Target, an SCP2 domain-containing protein from Pullulanibacillus: MLIEASKEFVDVLAKKTVFEPLYKKRNIVVALKCENEETWIAFHEGQCSILTEKPDTVDVQVAGKATSLRALMDGSERLMLLEAEGRLELNGHLQDLLALESLFLLTGKHSTLFKH

Starting binder, a nanobody: QVQLVESGGGLVQPGRSLRLSCAASGYDITYSVLAWYRQAPGKQRELVASIGVGDRTKYADSVKGRFTISRDNGKNTVYLQMNSLKPEDTAVYYCNVNLDKYWGQGTQVTVSS

A model of the two together, with the target as the first chain:
Amino acid sequence: MLIEASKEFVDVLAKKTVFEPLYKKRNIVVALKCENEETWIAFHEGQCSILTEKPDTVDVQVAGKATSLRALMDGSERLMLLEAEGRLELNGHLQDLLALESLFLLTGKHSTLFKH
Amino acid sequence: QVQLVESGGGLVQPGRSLRLSCAASGYDITYSVLAWYRQAPGKQRELVASIGVGDRTKYADSVKGRFTISRDNGKNTVYLQMNSLKPEDTAVYYCNVNLDKYWGQGTQVTVSS
């Protein structure tokens, strides 16, 4: 579930350069975690990739139930609202979290902001 | 079990071309940033070129216009086409994936008359 959603996310970012300003200058590693699945998305010097092993450091952590992560990643619900409702746990700097929220809203296939 | 195997190095005259290959096993390169680095004797290892998801590339200034990085995800392989080679390109060339985590053994490129 998380690995497929992460691949879709990275594919959309790679295809649509209009979203680059939201991550181009960020060098961060994002961990997404549910029940027994964890994925890592890296932003580095304008590139977005998926790491295949747990990195030594993580700048942003998003954890919750698989259903909550699915709603986030498909663009159905906002990151900060899911956290406020107790459906996700977040760690990281606020500016990184807000950029990540925007990226999921813009890339998700069920996003109310953009249609794919 | 991740292995990266470089090939294609050798001794060539200035102005000639070489094509380096890096075949990965135990690791799917599709969603990775792939890079070629080089290290000359007595020097620090330096980035030569990188290629990311969607084939987004970056090049060191010293190789722009002469070198081209590419990849074939179906063959799990990354390439470096090196044209107009100069003596200062002499180095051991390494491929790298996963943000400096996995490295190949290196392949020697020597440009000499």

Numbering is sequential along each chain, with no antibody scheme. All structures and outcomes here are model predictions, and experiments might show otherwise.

The site spans helical target residues from Lys7 to Tyr23 and a stretch of strand and loop from Ala42 to Pro55. The binder starts with Tyr31 and Val53 against the first helix, Arg56 reaching target Glu20, and CDR3 beside target Leu51 and Glu53.

## Mutant 1: all three loops

The bottom line on V33N/I51Y/Y102M is much poorer predicted binding. Binder Val33 rests on target Gln47, which the polar Asn only grazes, and Tyr51 adds no real contact. Met102 cannot keep tyrosine's hydrogen bond to target Glu53. Binder Leu99 also slips off target Leu51, so the damage looks distributed. The starting design remains the current lead.

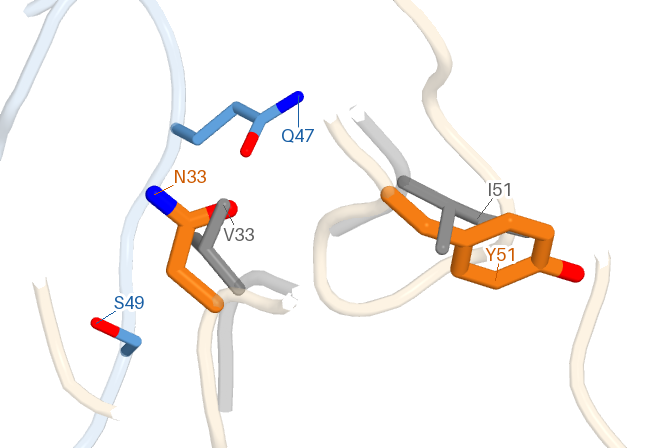
V33N and I51Y near target Gln47 and Ser49, with old side chains gray, new ones orange and target residues blue. The close-ups each come from a single predicted structure, whose polar contacts are dashed; a bond that most other predictions lack is treated as absent in the text.

## Mutant 2: CDR2

The computed binding call for G52S/D55G is a large loss. Binder Gly52 only brushes target Gln47 and Asp55 has no lasting contact, yet the mutant cannot be docked with confidence. Contacts do not explain this; moving a glycine may alter the loop's shape.

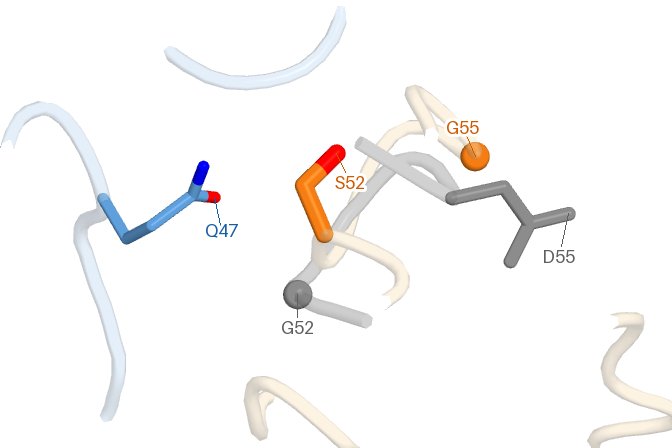
G52S and D55G near target Gln47.

## Mutant 3: CDR1 and CDR3

Y27L/N98S has a favorable predicted effect on complex formation and becomes the current lead. Binder Leu27 lies against target Thr52 as tyrosine did, while Ser98 gives up asparagine's faint touch on target Leu51 and Thr52. Both side chains shrink, which may ease crowding, but neither adds a contact that explains the gain.

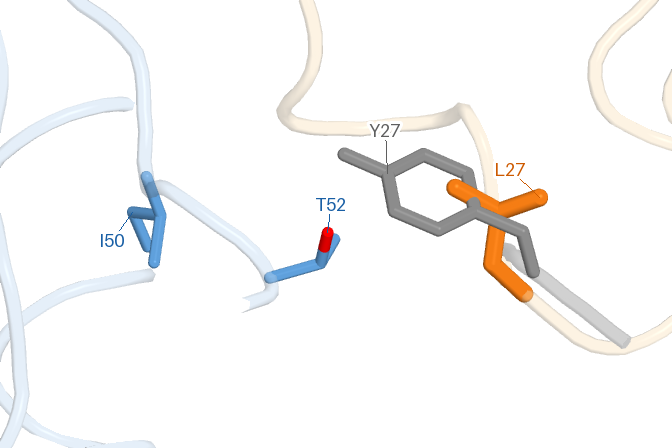
Y27L beside target Ile50 and Thr52.

## Mutant 4: CDR2 and CDR3

For G52T/R56Q/Y102F, predicted binding falls far below the current lead, and no reliable pose emerges. Binder Arg56 had formed a salt bridge with target Glu20 and hydrogen bonds to Tyr23 and the backbone of Leu13 and Ala14. Glutamine lacks that charge and reach. Phe102 drops the hydroxyl that bonded to target Glu53, and Thr52 adds branching in place of glycine. Any of the three could be responsible.

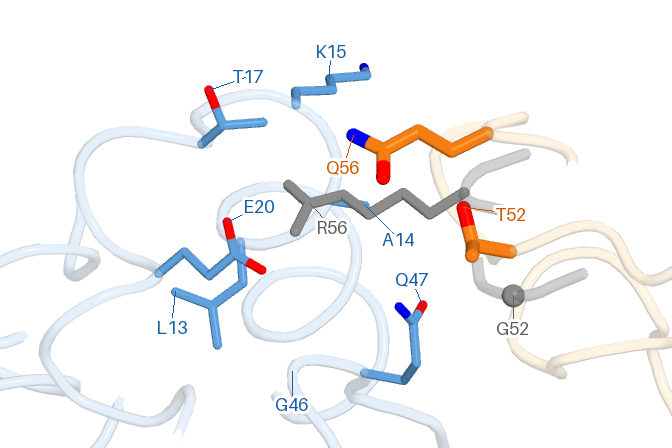
R56Q and G52T with target Leu13, Ala14, Glu20 and Gln47.

## Mutant 5: CDR1 and CDR3

My read on S32Y/L99V/K101L is a large drop in predicted affinity. The model finds no convincing placement. Binder Leu99 had nestled against target His44 and Leu51, which valine may be too short to reach. Tyr32 adds bulk where serine skimmed target residues 49, 50 and 52, and Leu101 removes a positive charge near target Glu53.

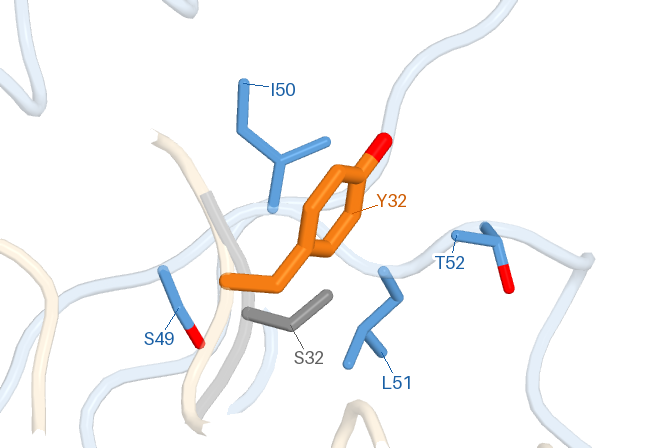
S32Y near target Ser49, Ile50, Leu51 and Thr52.

## Mutant 6: positions 52 and 100

G52S/D100S comes down to poorer predicted binding. Binder Asp100 hydrogen-bonds to the side chain and backbone of target Thr52, and serine keeps neither bond. Binder Ser52 now presses on target Gln47, but Arg56 loses its bond to target Leu13 and its packing on Ala14 and Glu20. Filling the space at glycine may displace the loop.

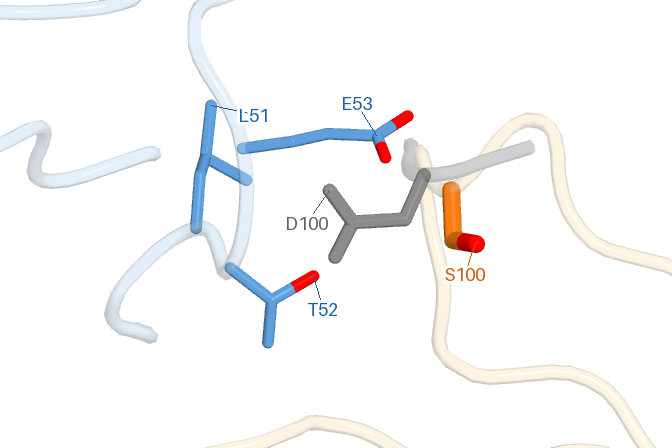
D100S beside target Leu51, Thr52 and Glu53.

## Mutant 7: all three loops

The call for S32I/K58N/D100E is a predicted gain, making it the current lead. The longer binder Glu100 keeps the bonds to target Thr52, adds one to the Glu53 backbone, and lies along Leu51 and Thr52. That may outweigh its closeness to Glu53's negative charge. Binder Ile32 remains peripheral, and Asn58 bonds to the backbone of target Glu45 as lysine did. The credit cannot be divided among the three.

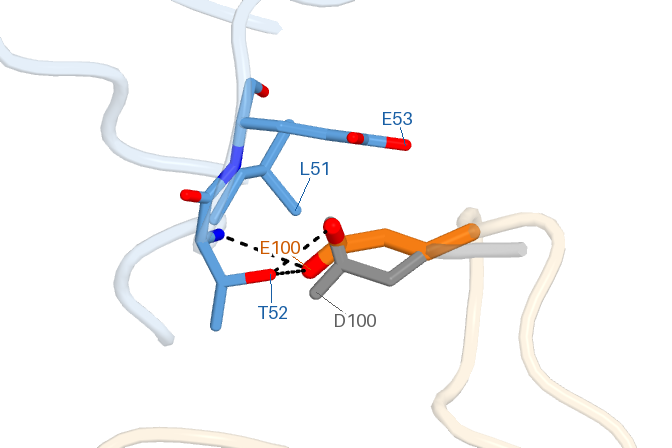
D100E beside target Leu51, Thr52 and Glu53.

## Mutant 8: positions 58 and 101

N58K/K101Q sets modelled complex formation back. Binder Lys58 makes a salt bridge with target Glu45. Gln101 trades lysine's salt bridge to target Glu53 for packing on Leu51 and Glu53 and hydrogen bonds to Thr52 and the Glu53 backbone. However, binder Tyr31 leaves target Asp11 and Val33 comes off Gln47, suggesting that these local additions cost contacts across the site.

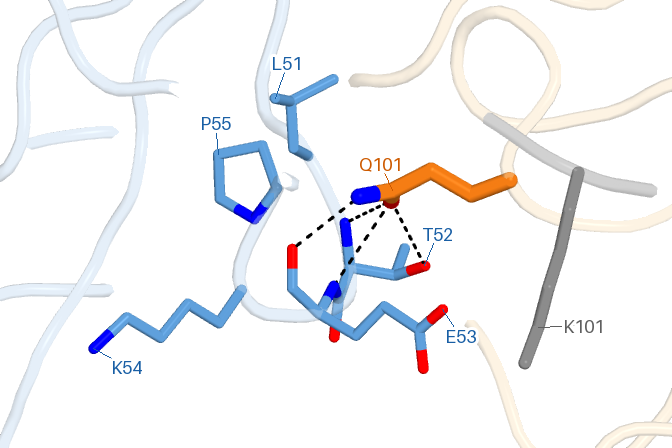
K101Q along target residues Leu51 to Pro55.

## Mutant 9: positions 58, 100 and 101

With N58K/E100D/K101Q, predicted binding is below that of the current lead. Binder Lys58 and Gln101 behave as in mutant 8, while the shorter Asp100 has no sustained target contact. The same Tyr31 and Val33 contacts disappear, so shortening position 100 does not repair them.

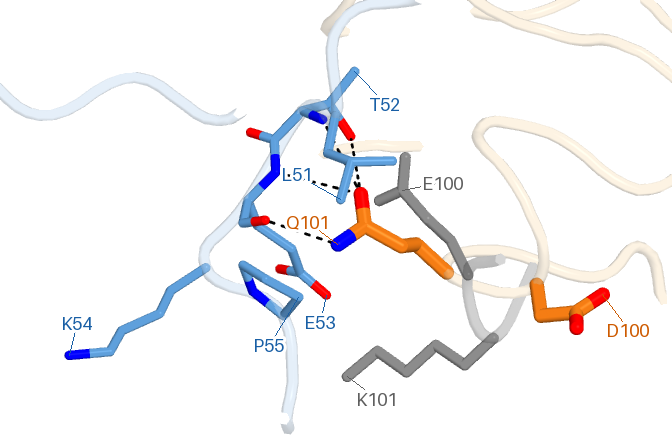
K101Q and E100D along target residues Leu51 to Pro55.

## Mutant 10: all three loops

I read L27Y/G52S/L99K as a steep fall in predicted affinity. No trustworthy pose remains. Binder Lys99 puts a charge where leucine sat against target His44 and Leu51, probably a poor match for that patch. The mutant also replaces Gly52 and restores the bulkier Tyr27 near target Thr52, so the cause is not isolated.

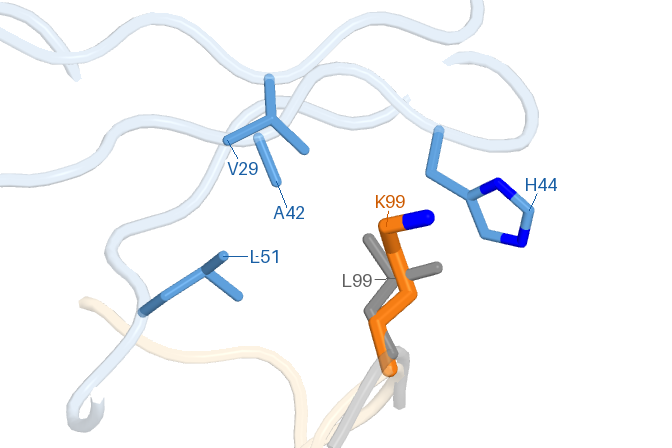
L99K near target Val29, Ala42, His44 and Leu51.

## Mutant 11: positions 52 and 100

The upshot of G52S/E100S is much weaker predicted binding, with the binder's placement left uncertain. Ser100 is probably too short for glutamate's contacts along target Leu51 to Glu53. Mutant 6 has the same two serines and also falls behind, so their effects remain entangled.

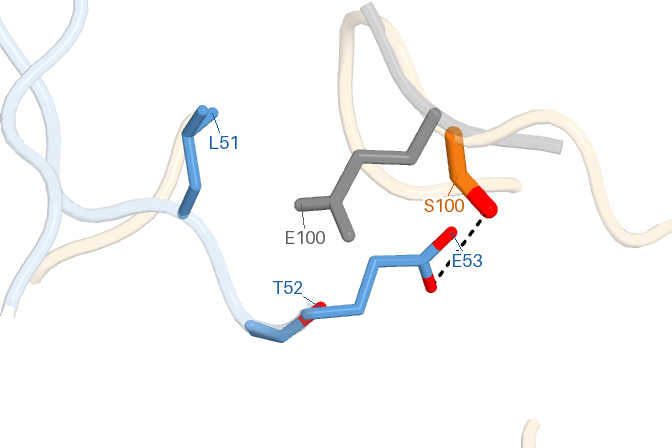
E100S beside target Leu51, Thr52 and Glu53.

## Mutant 12: positions 58 and 100

The computed verdict on N58K/E100F is a loss. Binder Phe100 lies against target Leu51 and Glu53 but forfeits glutamate's hydrogen bonds, and neighboring Leu99 loses hold of target Leu51. Binder Lys58 only grazes target Glu45. A ring seems a poor substitute for polar bonding here, although Lys58 also appears in two earlier losses.

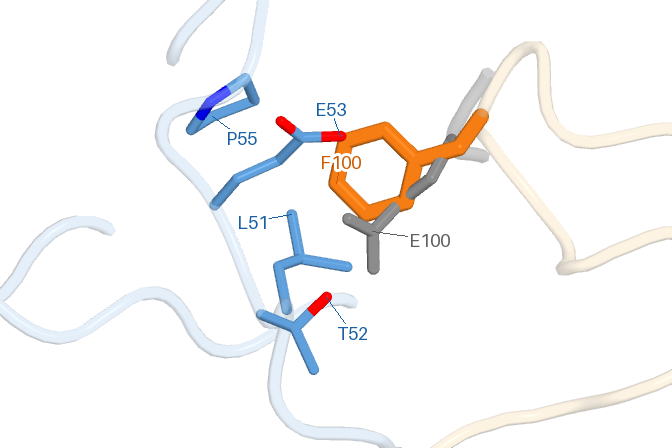
E100F with target Leu51, Thr52, Glu53 and Pro55.

## Mutant 13: positions 31 and 101

Y31K/K101P sharply impairs predicted complex formation, leaving no credible pose. Binder Tyr31 had packed against target Lys7, Asp11 and Ile50 and hydrogen-bonded to Asp11. Lysine might pair with Asp11, but it lacks the ring and brings like charge toward Lys7. Binder Pro101 removes the salt bridge to target Glu53 and may constrain CDR3.

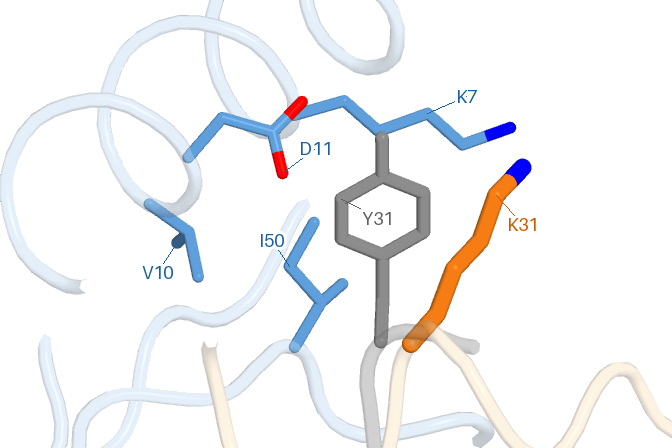
Y31K, laid onto the earlier design's pose, with target Lys7, Val10, Asp11 and Ile50.

## Mutant 14: positions 32, 100 and 101

Predicted binding for I32S/E100D/K101Q exceeds that of the current lead, which it replaces. Binder Gln101 gives up the salt bridge and takes over from Glu100, packing on target Leu51 and bonding to the backbone of Thr52 and Glu53. A neutral amide presumably does this without repelling Glu53. Binder Asp100 disengages, Ser32 stays peripheral, Ser98 bonds to the target Thr52 backbone, and Val53 gains target Ser49.

The Tyr31 and Val33 contacts survive. Mutant 9 differs only in having Ile32 and Lys58, so one or both of those likely account for its poorer showing.

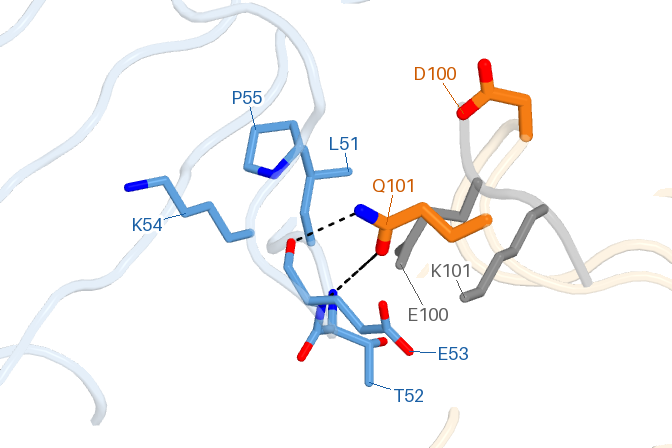
K101Q and E100D along target residues Leu51 to Pro55.

## Mutant 15: CDR1 and CDR2

I take L27F/G52L/R56L as a large predicted loss of affinity. The model cannot settle on a pose. Binder Leu56 can offer neither arginine's salt bridge to target Glu20 nor its hydrogen bond to Tyr23. Leu52 adds bulk near target Gln47, and Phe27 enlarges a residue that hardly met target Thr52.

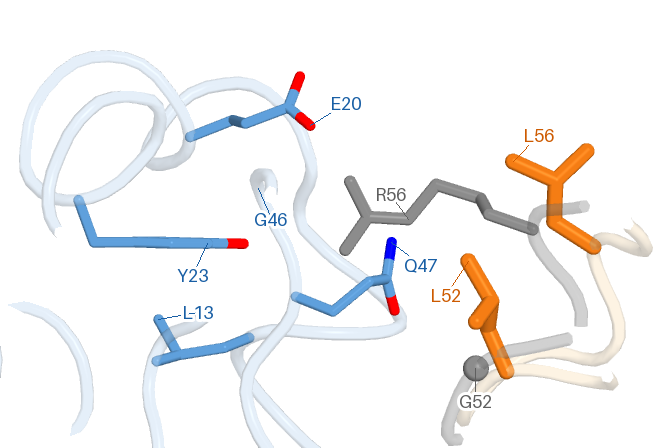
R56L and G52L with target Leu13, Glu20, Tyr23 and Gln47.

## Mutant 16: positions 33 and 102

The net result of V33H/Y102R is weaker predicted binding. Binder His33 still rests on target Gln47, and Arg102 swaps tyrosine's packing and hydrogen bond on target Glu53 for a salt bridge. But binder Ser98 loses its bond to target Thr52, Leu99 and Gln101 both leave target Leu51, and Asp100 nears Glu53's like charge. The ion pair apparently does not compensate.

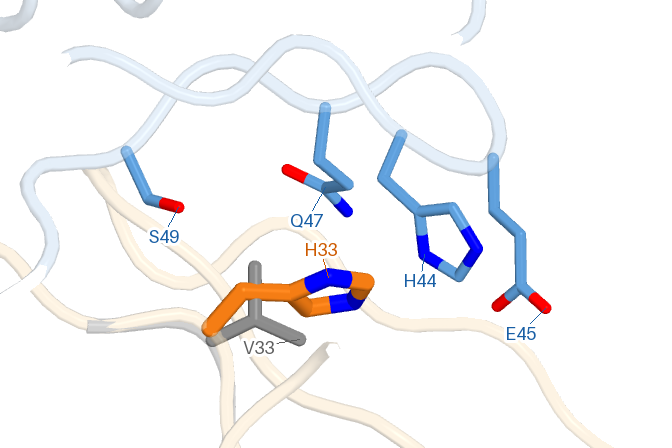
V33H near target His44, Glu45, Gln47 and Ser49.

## Mutant 17: all three loops

The predicted call for Y31R/V53L/S98T is a heavy loss, without a dependable pose. Binder Arg31, like lysine before it, replaces the ring with a positive charge near target Lys7. Leu53 may overfill valine's place against target Val10 and Ser49, and Thr98 adds a methyl beside the bond to target Thr52. Their shares are unresolved.

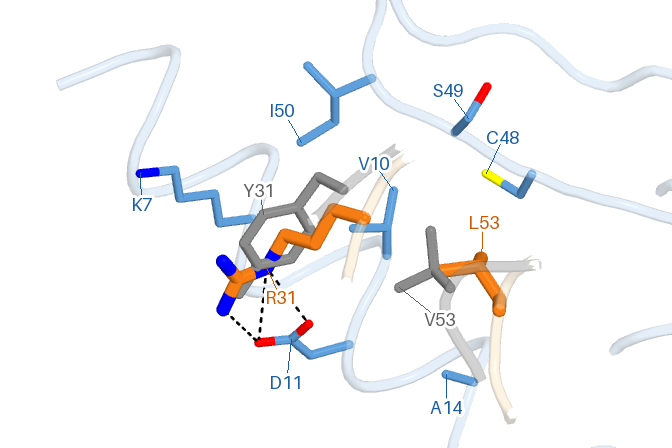
Y31R and V53L with target Lys7, Val10, Asp11, Ser49 and Ile50.

## Mutant 18: positions 52 and 101

G52Y/Q101R leaves modelled complex formation far worse. Binder Arg101 forms salt bridges with target Glu53 and Asp56 but abandons glutamine's packing and backbone bonds. Binder Tyr52 leans on target Gln47 while Val33 loses it, and Tyr31 leaves target Asp11. Even with a further salt bridge from binder Asp28 to target Lys7, the new contacts seem not to replace the old.

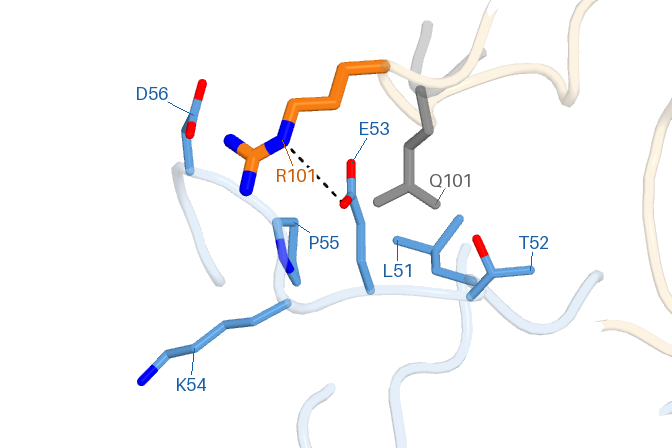
Q101R along target residues Leu51 to Asp56.

## What the target wants

Mutant 14 is the best design overall. It carries Y27L/K58N/N98S/K101Q relative to the start, has a confidently modelled interface, and is predicted to bind far better.

Its sequence: QVQLVESGGGLVQPGRSLRLSCAASGLDITYSVLAWYRQAPGKQRELVASIGVGDRTNYADSVKGRFTISRDNGKNTVYLQMNSLKPEDTAVYYCNVSLDQYWGQGTQVTVSS

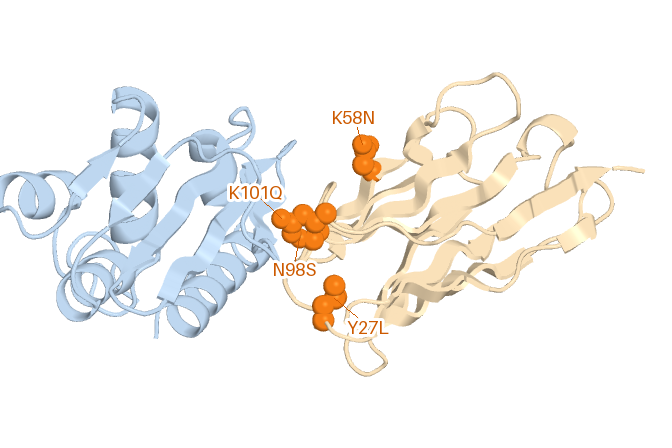
The whole final complex, with the target pale blue, the binder pale orange and side chains that differ from the start as orange spheres.

Every mutant combines changes, so these preferences are inferences. On the helical side, the predictions favor binder Tyr31, with its ring against target Lys7, Val10 and Ile50 and its hydrogen bond to Asp11. They also favor a long, positive Arg56 for target Glu20 and Tyr23. Compact valines suit binder position 33, on target Gln47, and position 53, on Val10 and Ser49.

In CDR3, they favor hydrophobic Leu99 against target His44 and Leu51, and Tyr102 packing on and bonding to target Glu53. The backbone of target Thr52 and Glu53 is best served by polar side chains, here binder Ser98 and Gln101. Gln101 does well alongside Ser32 and Asn58, and Leu27 accompanies every gain.

The predictions argue against replacing binder Gly52, since every mutant that does so falls behind, and against positive residues at 31 or 99 or restoring Lys58. They also discourage pursuing salt bridges to target Glu45, Glu53 or Asp56 at the expense of established packing and hydrogen bonds.